The target is an elephant-family protein with a lipocalin/cytosolic fatty-acid binding domain, a fold built around a β-barrel. The site is a patch of neighbouring strands, together with a loop at the end of the chain.

Target sequence: KMKVLLVTLILGLVYADPLEEPLLDEYCSEISGTWYTIYEASANIEVLSENSPLSGYFRHIECHPDGETLLVIFYTKENGICQLYNKQGQRIDKNGYTTNYEGKVDFSFIQQAKDFLLIYVINKNEEGNVFKVVGALAREKDISEENYQAFLEFAVENGIPKENIVKVIDTDTCPE

The binder is a 112-residue nanobody that starts as: EVQLVESGGGLVQAGGSLRLSCVASGITLGNDIMAWYRQPPGNERDWVATIHDDRTSYADSVKGRFTVSRDNAKNTLYLQMNSLEPEDTATYYCWDITTKIWGQGTLVTVSS

Backbone model:
């Protein structure tokens, strides 16, 4: 087993370029698939309302194999009616992507695990207003106490009062 | 083996209509997220429409002209294209986002 080593171990310690491959493949496999929005937090409580375009009910994230584009499928409620969105994000740094939605949205993966994502979303709308949202996503419709604490700590570290948290999954009435 | 096969493309004059079909085999479509994409000649593949359960979403360039629908009894995804414009000329692909399978594509040419 030798790993590292891309060629063969008969060539001694040969490692081709293990350096990029593990990051891209591991990243894509960990974030692709079904995701539900469990909690959101924001200093701007109006963006947390059930009918806010920034209160999204996630369904799917797909990382394309090169890691340069993400597909995000989610719902928002508009007058109580679920509206389906299919958005493509372009990579802007190691953990961040940008897309056009309600102006410009940059989002970053702050913490990722097999069954939990902690994301930080920054929206600059067409009027120039900036809104920031912290989201906790999971493969199931709930998260562990440990993951909730990670979400809470990140929100508080970014100046969001504890009372500015909404359990989004409780209002997720959109198609599963 | 899972396959998606598009059909219904062809040559049509501007203002005309076509209905594309995407028949799935080896998988039951059910309520899965599926989409239509198109690739204009010499350009990148563009998103056209998505359906999930009974909800749909459309690219701005096709809203009001195209309708995506699904017939589970026939295991088929449809794209009804009305008021076609030369800019709609492209190879159209269906895609099952859960299994990441693409169809072979069907060419639509809209002449002025």
């Amino acid at each position: 087993k030798m790993k590292v080593l891309l060629v063969t171990l008969i060539l001694g310690l040969v490692y081709a370029d293990p350096l990029e491959e593990p990051l891209l493949d591991e990243y894509c496999s960990e974030i692709s698939g079904t995701w539900y929005t469990i909690y959101e937090a924001s200093a701007n409580i109006e963006v947390l309302s059930e009918n806010s375009p920034l209160s999204g009910y996630f369904r799917h994230i797909e990382c394309h194999p090169d890691g340069e584009t993400l597909l995000v499928i989610f719902y928002t409620k508009e007058n109580g009616i679920c509206q389906l969105y299919n958005k493509q994000g372009q990579r802007i740094d190691k953990n961040g992507y940008t897309t056009n939605y309600e102006g410009k949205v940059d989002f970053s993966f702050i913490q990722q695990a097999k069954d939990f994502l902690l994301i930080y979303v920054i929206n600059k709308n067409e009027e120039g207003n900036v809104f920031k949202v912290v989201g906790a996503l999971a493969r199931e419709k709930d998260i562990s106490e440990e993951n909730y604490q990670a979400f809470l700590e990140f929100a508080v570290e970014n100046g969001i009062p504890k009372e500015n948290i909404v359990k989004v999954i409780d209002t997720d009435t959109c198609p599963e | 083996e899972v396959q998606l096969v598009e059909s219904g493309g062809g040559l049509v004059q501007a203002g005309g209509s076509l209905r594309l079909s995407c028949v799935a085999s080896g998988i039951t479509l059910g309520n899965d997220i599926m989409a239509w994409y198109r690739q204009p000649p010499g350009n990148e593949r563009d998103w056209v429409a998505t359906i999930h359960d009974d909800r749909t979403s459309y690219a701005d360039s096709v809203k009001g002209r195209f309708t995506v629908s699904r017939d589970n009894a026939k295991n088929t995804l449809y794209l009804q294209m009305n008021s076609l414009e030369p800019e709609d000329t492209a190879t159209y692909y269906c895609w099952d986002i859960t299994t990441k399978i693409w169809g072979q594509g069907t060419l639509v040419t809209v002449s002025s």

Numbering runs sequentially along each chain, with no antibody scheme. The target's strands offer hydrophobic Leu71, Ile73 and Leu84 among more polar residues such as Glu62, Tyr75 and Asn86, while the loop contributes Pro175. All structures and binding effects here are computed, not measured. Each round makes a replacement in the best nanobody so far, called the reference.

Round 1 tries Asp54Glu, lengthening a CDR2 residue that has no lasting contact with the target. According to the prediction, the variant binds far worse than the reference. It cannot be placed reliably on the target, and the contacts do not explain the loss.

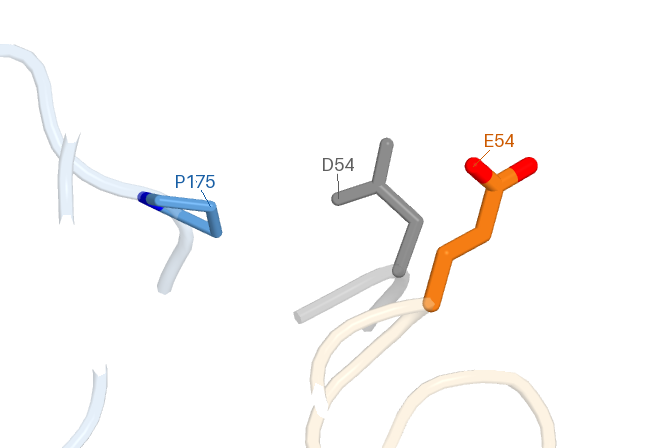
Asp54Glu is shown with target Pro175, with the old side chain in gray, the new one in orange and the target in blue. These views use one predicted model apiece and draw its polar contacts as dashes; the text follows the consensus of the predictions, so the two can differ.

Round 2, Ile51Val, shortens a CDR2 residue that only grazes target Leu84. The predicted affinity trails that of the reference by a wide margin. No dependable binding geometry emerges. The missing carbon may matter for supporting the nanobody's own loop.

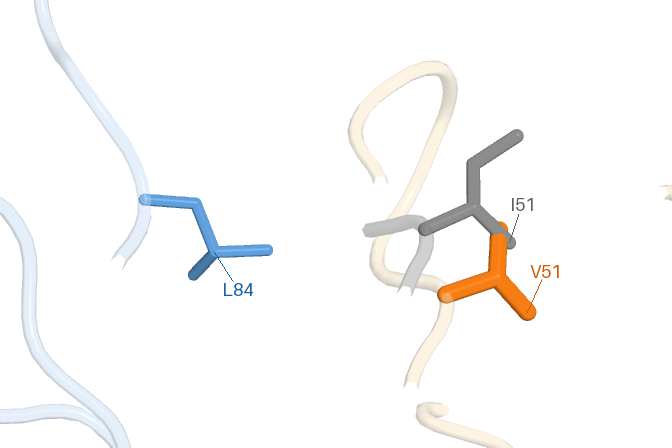
Ile51Val is shown with target Leu84.

Round 3 brings Ser57Lys to CDR2, where the serine rests against target Leu84 and hydrogen-bonds to its backbone. The computed result is much weaker binding. The lysine's contacts are uncertain, but a long, charged side chain may not fit so close to the strand.

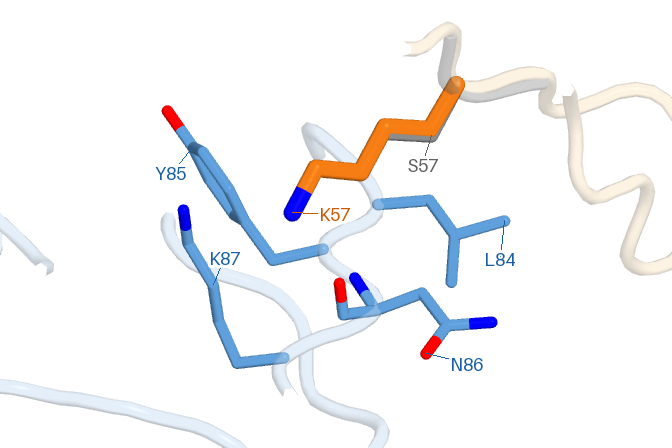
Ser57Lys is overlaid on the reference pose beside target Leu84, Tyr85, Asn86 and Lys87.

Round 4, Ser57Leu, offers target Leu84 a hydrophobic neighbour in place of that same serine. The prediction marks this replacement as strongly affinity-reducing. The complex is poorly defined, and either added bulk or the missing hydroxyl could be responsible.

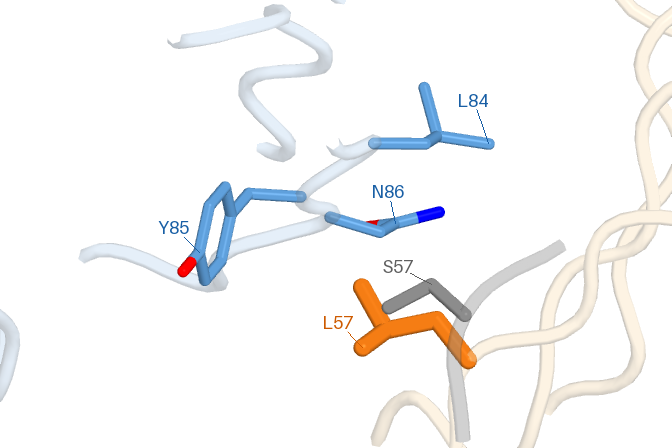
Ser57Leu appears with target Leu84, Tyr85 and Asn86.

Round 5 moves to CDR1 with Ile33Leu, where the isoleucine leans on target Ile73. With leucine introduced, the computed verdict is severe impairment. No trustworthy pose results. Since the two side chains are isomers, shape probably matters here beyond hydrophobicity alone.

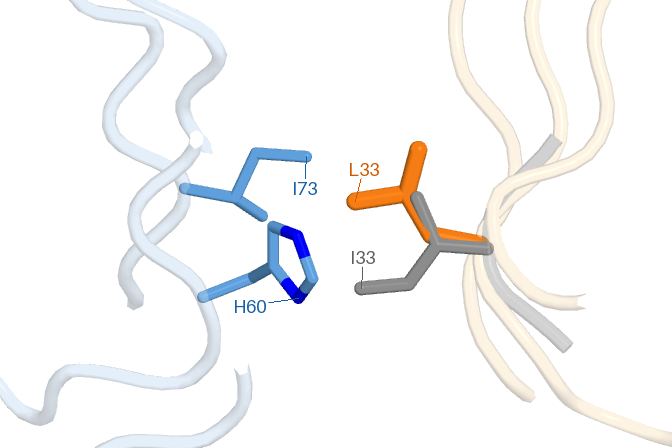
Ile33Leu is overlaid on the reference pose beside target His60 and Ile73.

Round 6, Asp53Pro, alters a CDR2 residue lying against target Pro175. The proline-bearing binder is expected to engage the target far less tightly than the reference does. Its placement is unclear. Proline restricts the backbone and removes an amide hydrogen, either of which might distort the loop.

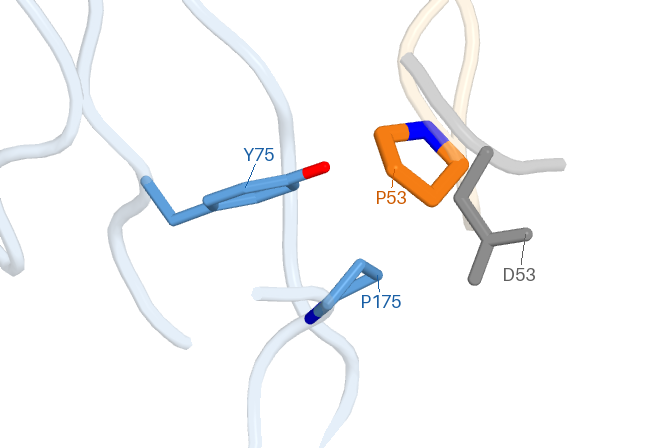
Asp53Pro is overlaid on the reference pose beside target Tyr75 and Pro175.

Round 7 tests His52Gln. This CDR2 histidine nestles among target Tyr75, Leu84 and Pro175 and hydrogen-bonds to the tyrosine. The variant is predicted to bind far worse than the reference. Its contacts cannot be assigned. Glutamine can still form hydrogen bonds, but it probably cannot reproduce the packing of a flat ring.

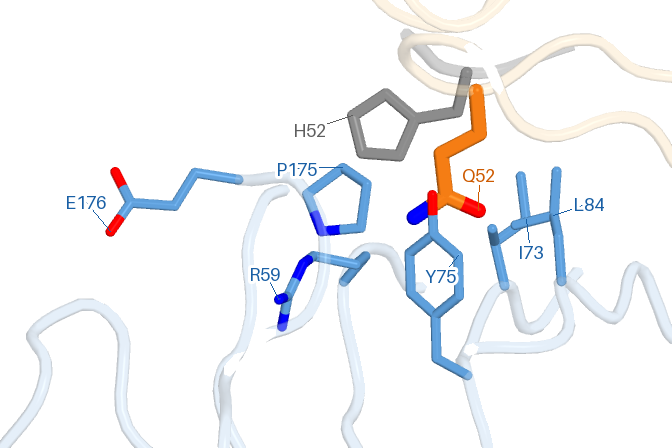
His52Gln is overlaid on the reference pose among target Arg59, Ile73, Tyr75, Leu84, Pro175 and Glu176.

Round 8, Ile33Met, returns to the CDR1 contact with target Ile73. The modelled affinity falls below that of the reference, though less drastically than with leucine. The pose is again uncertain. Flexible methionine may adapt somewhat to the space without matching the fit of β-branched isoleucine.

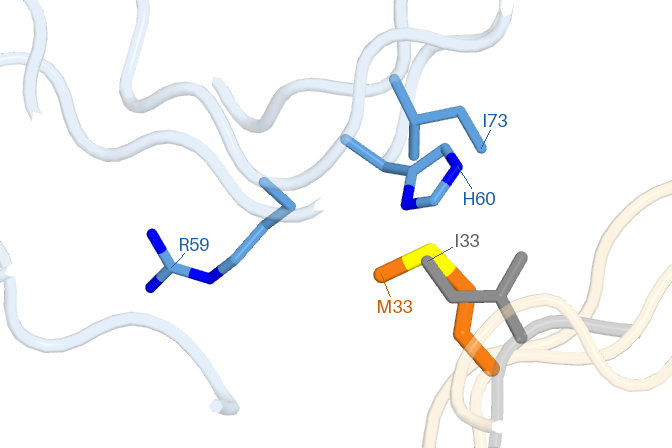
Ile33Met appears with target Arg59, His60 and Ile73.

Round 9 makes Lys100Met in CDR3, where the lysine lies against target Glu62 and forms a salt bridge with it. The calculation gives much weaker binding. There is no reliable complex to inspect, but methionine keeps much of lysine's length without its polar tip, which likely leaves the carboxylate without a partner.

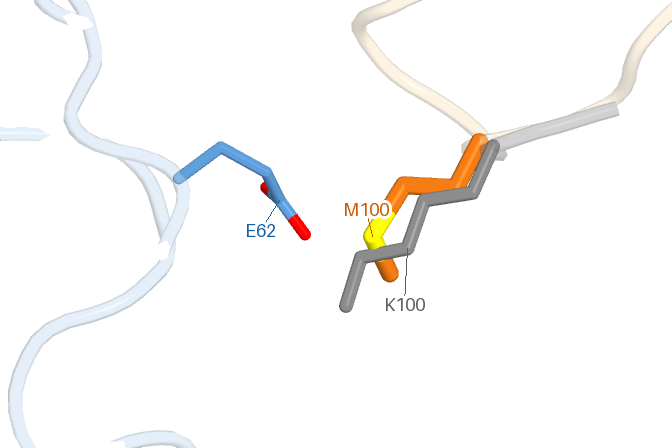
Lys100Met is overlaid on the reference pose beside target Glu62.

Round 10, Ile33Glu, puts a charge where the binder's isoleucine meets target Ile73. This replacement is predicted to be sharply affinity-reducing. The variant settles into no clear pose. A carboxylate is costly to strip of water, and a hydrophobic neighbour presumably offers little in return.

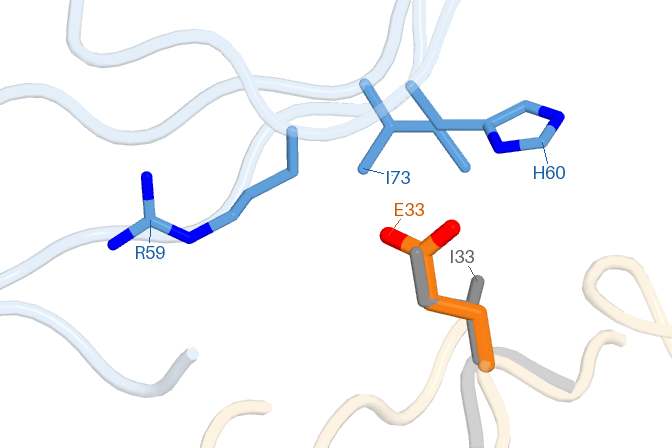
Ile33Glu is overlaid on the reference pose beside target Arg59, His60 and Ile73.

Round 11 tries Ser57Asn, keeping a polar group where the serine bonds to the backbone of target Leu84. With asparagine in place, the predicted verdict is a large impairment. Its contacts remain unresolved. Charged, hydrophobic and polar replacements have now all fared badly here, which points to their shared feature: each is larger than serine.

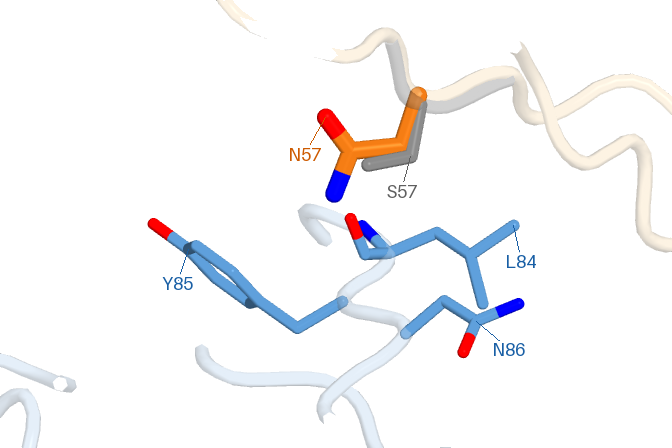
Ser57Asn is overlaid on the reference pose beside target Leu84, Tyr85 and Asn86.

Round 12, Thr50Ile, changes a CDR2 residue that touches target Leu84 and hydrogen-bonds to target Asn86. This binder is modelled to engage far less tightly than the reference. No convincing arrangement is found. Isoleucine retains the branching but trades the hydroxyl for a bulkier ethyl group, probably forfeiting the hydrogen bond.

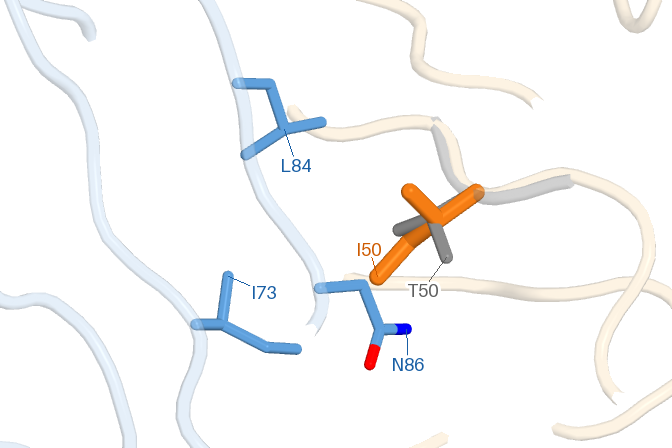
Thr50Ile is overlaid on the reference pose beside target Ile73, Leu84 and Asn86.

Round 13, Ser57Ala, removes the hydroxyl from the serine that touches and hydrogen-bonds to target Leu84. According to the prediction, this variant binds far better, and it becomes the reference. Alanine still sits against Leu84 without the hydrogen bond, and binder Thr50 gains packing against target Asn86. A smaller side chain plausibly lets CDR2 settle more snugly on the strand, consistent with the results for the larger residues. An interface hydrogen bond does not always repay the cost of pulling its partners away from water.

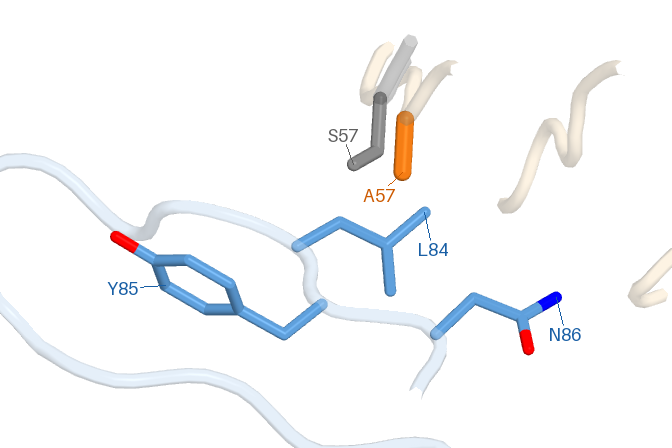
Ser57Ala appears with target Leu84, Tyr85 and Asn86.

Round 14 adds Lys100Asn to the Ala57 design, replacing the salt-bridge partner of target Glu62. The predicted affinity exceeds that of the reference, so Ser57Ala + Lys100Asn is carried forward. Asparagine hydrogen-bonds to Glu62, while the recently gained packing between binder Thr50 and target Asn86 disappears. Taken with the methionine result, this suggests that Glu62 needs a polar partner, though not necessarily a charged one. The shorter side chain may also give up less freedom on binding.

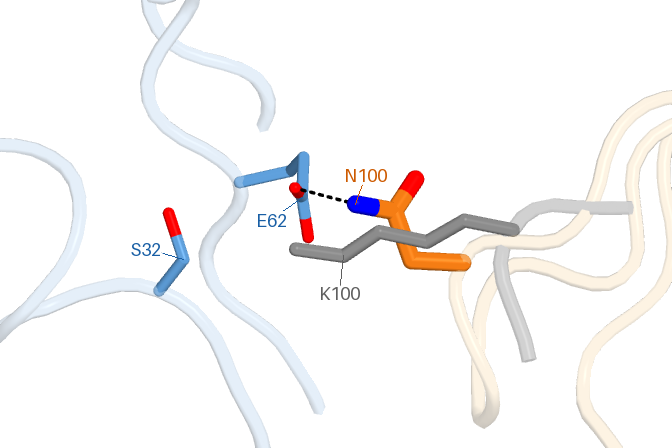
Lys100Asn appears with target Ser32 and Glu62.

Round 15 tests Trp95Ala in CDR3, where the tryptophan covers target Glu62 and Leu71. Computed binding is much weaker than for the reference. Alanine makes no persistent contact, and the nanobody shifts: its His52 loses touch with target Arg59 and Glu176, and its Arg55 with target Pro175. The large ring seems both to supply packing and to hold the binder at an angle that suits CDR2.

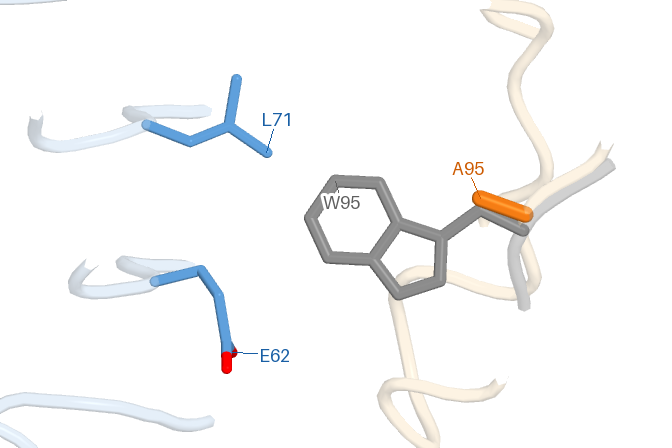
Trp95Ala appears with target Glu62 and Leu71.

Round 16, Asp53Tyr, puts an aromatic ring where the CDR2 aspartate meets target Pro175. The prediction rates it roughly affinity-neutral, and the reference stays. Tyrosine keeps that contact and also reaches target Glu176, so extra contact need not bring a gain. Tolerance of tyrosine suggests that proline's problem lies in backbone geometry more than in the lost charge.

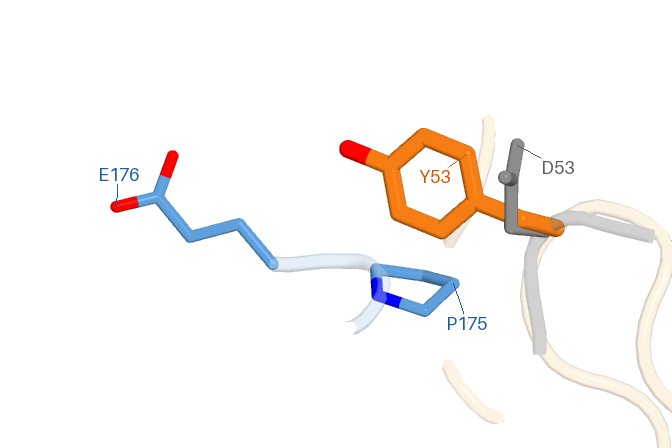
Asp53Tyr appears with target Pro175 and Glu176.

The best design overall is Ser57Ala + Lys100Asn, which has a confidently modelled interface and is predicted to bind far better than the starting nanobody.

Final sequence: EVQLVESGGGLVQAGGSLRLSCVASGITLGNDIMAWYRQPPGNERDWVATIHDDRTAYADSVKGRFTVSRDNAKNTLYLQMNSLEPEDTATYYCWDITTNIWGQGTLVTVSS

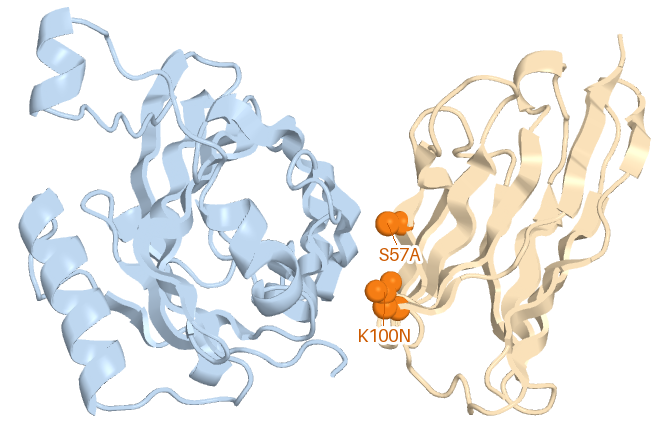
The whole final complex shows the target in pale blue and the binder in pale orange, with the Ser57Ala and Lys100Asn side chains as orange spheres.

For this target, the predictions favor a closely fitted CDR2. Binder His52 and Arg55 gather around target Tyr75, Leu84 and Pro175, with the arginine also bonding to the backbone of target Cys82. Binder Thr50 supplies a hydrogen bond to target Asn86, which framework Trp47 also touches. Across the hydrophobic patch, binder Ile33 and Ile97 meet target Ile73, and the large ring of Trp95 covers target Leu71. The roles of Trp47, Arg55 and Ile97 rest on modelled contacts alone, since no round replaces them.

The favored binder has a tiny side chain at 57, a short polar partner for target Glu62 at 100, and either aspartate or tyrosine at 53. The predictions argue against bulk at 57, proline at 53, nonpolar replacements at 50 or 100, and removing the rings at 52 or 95. They also favor keeping Ile33, Ile51 and Asp54, where even conservative replacements carry a large computed cost.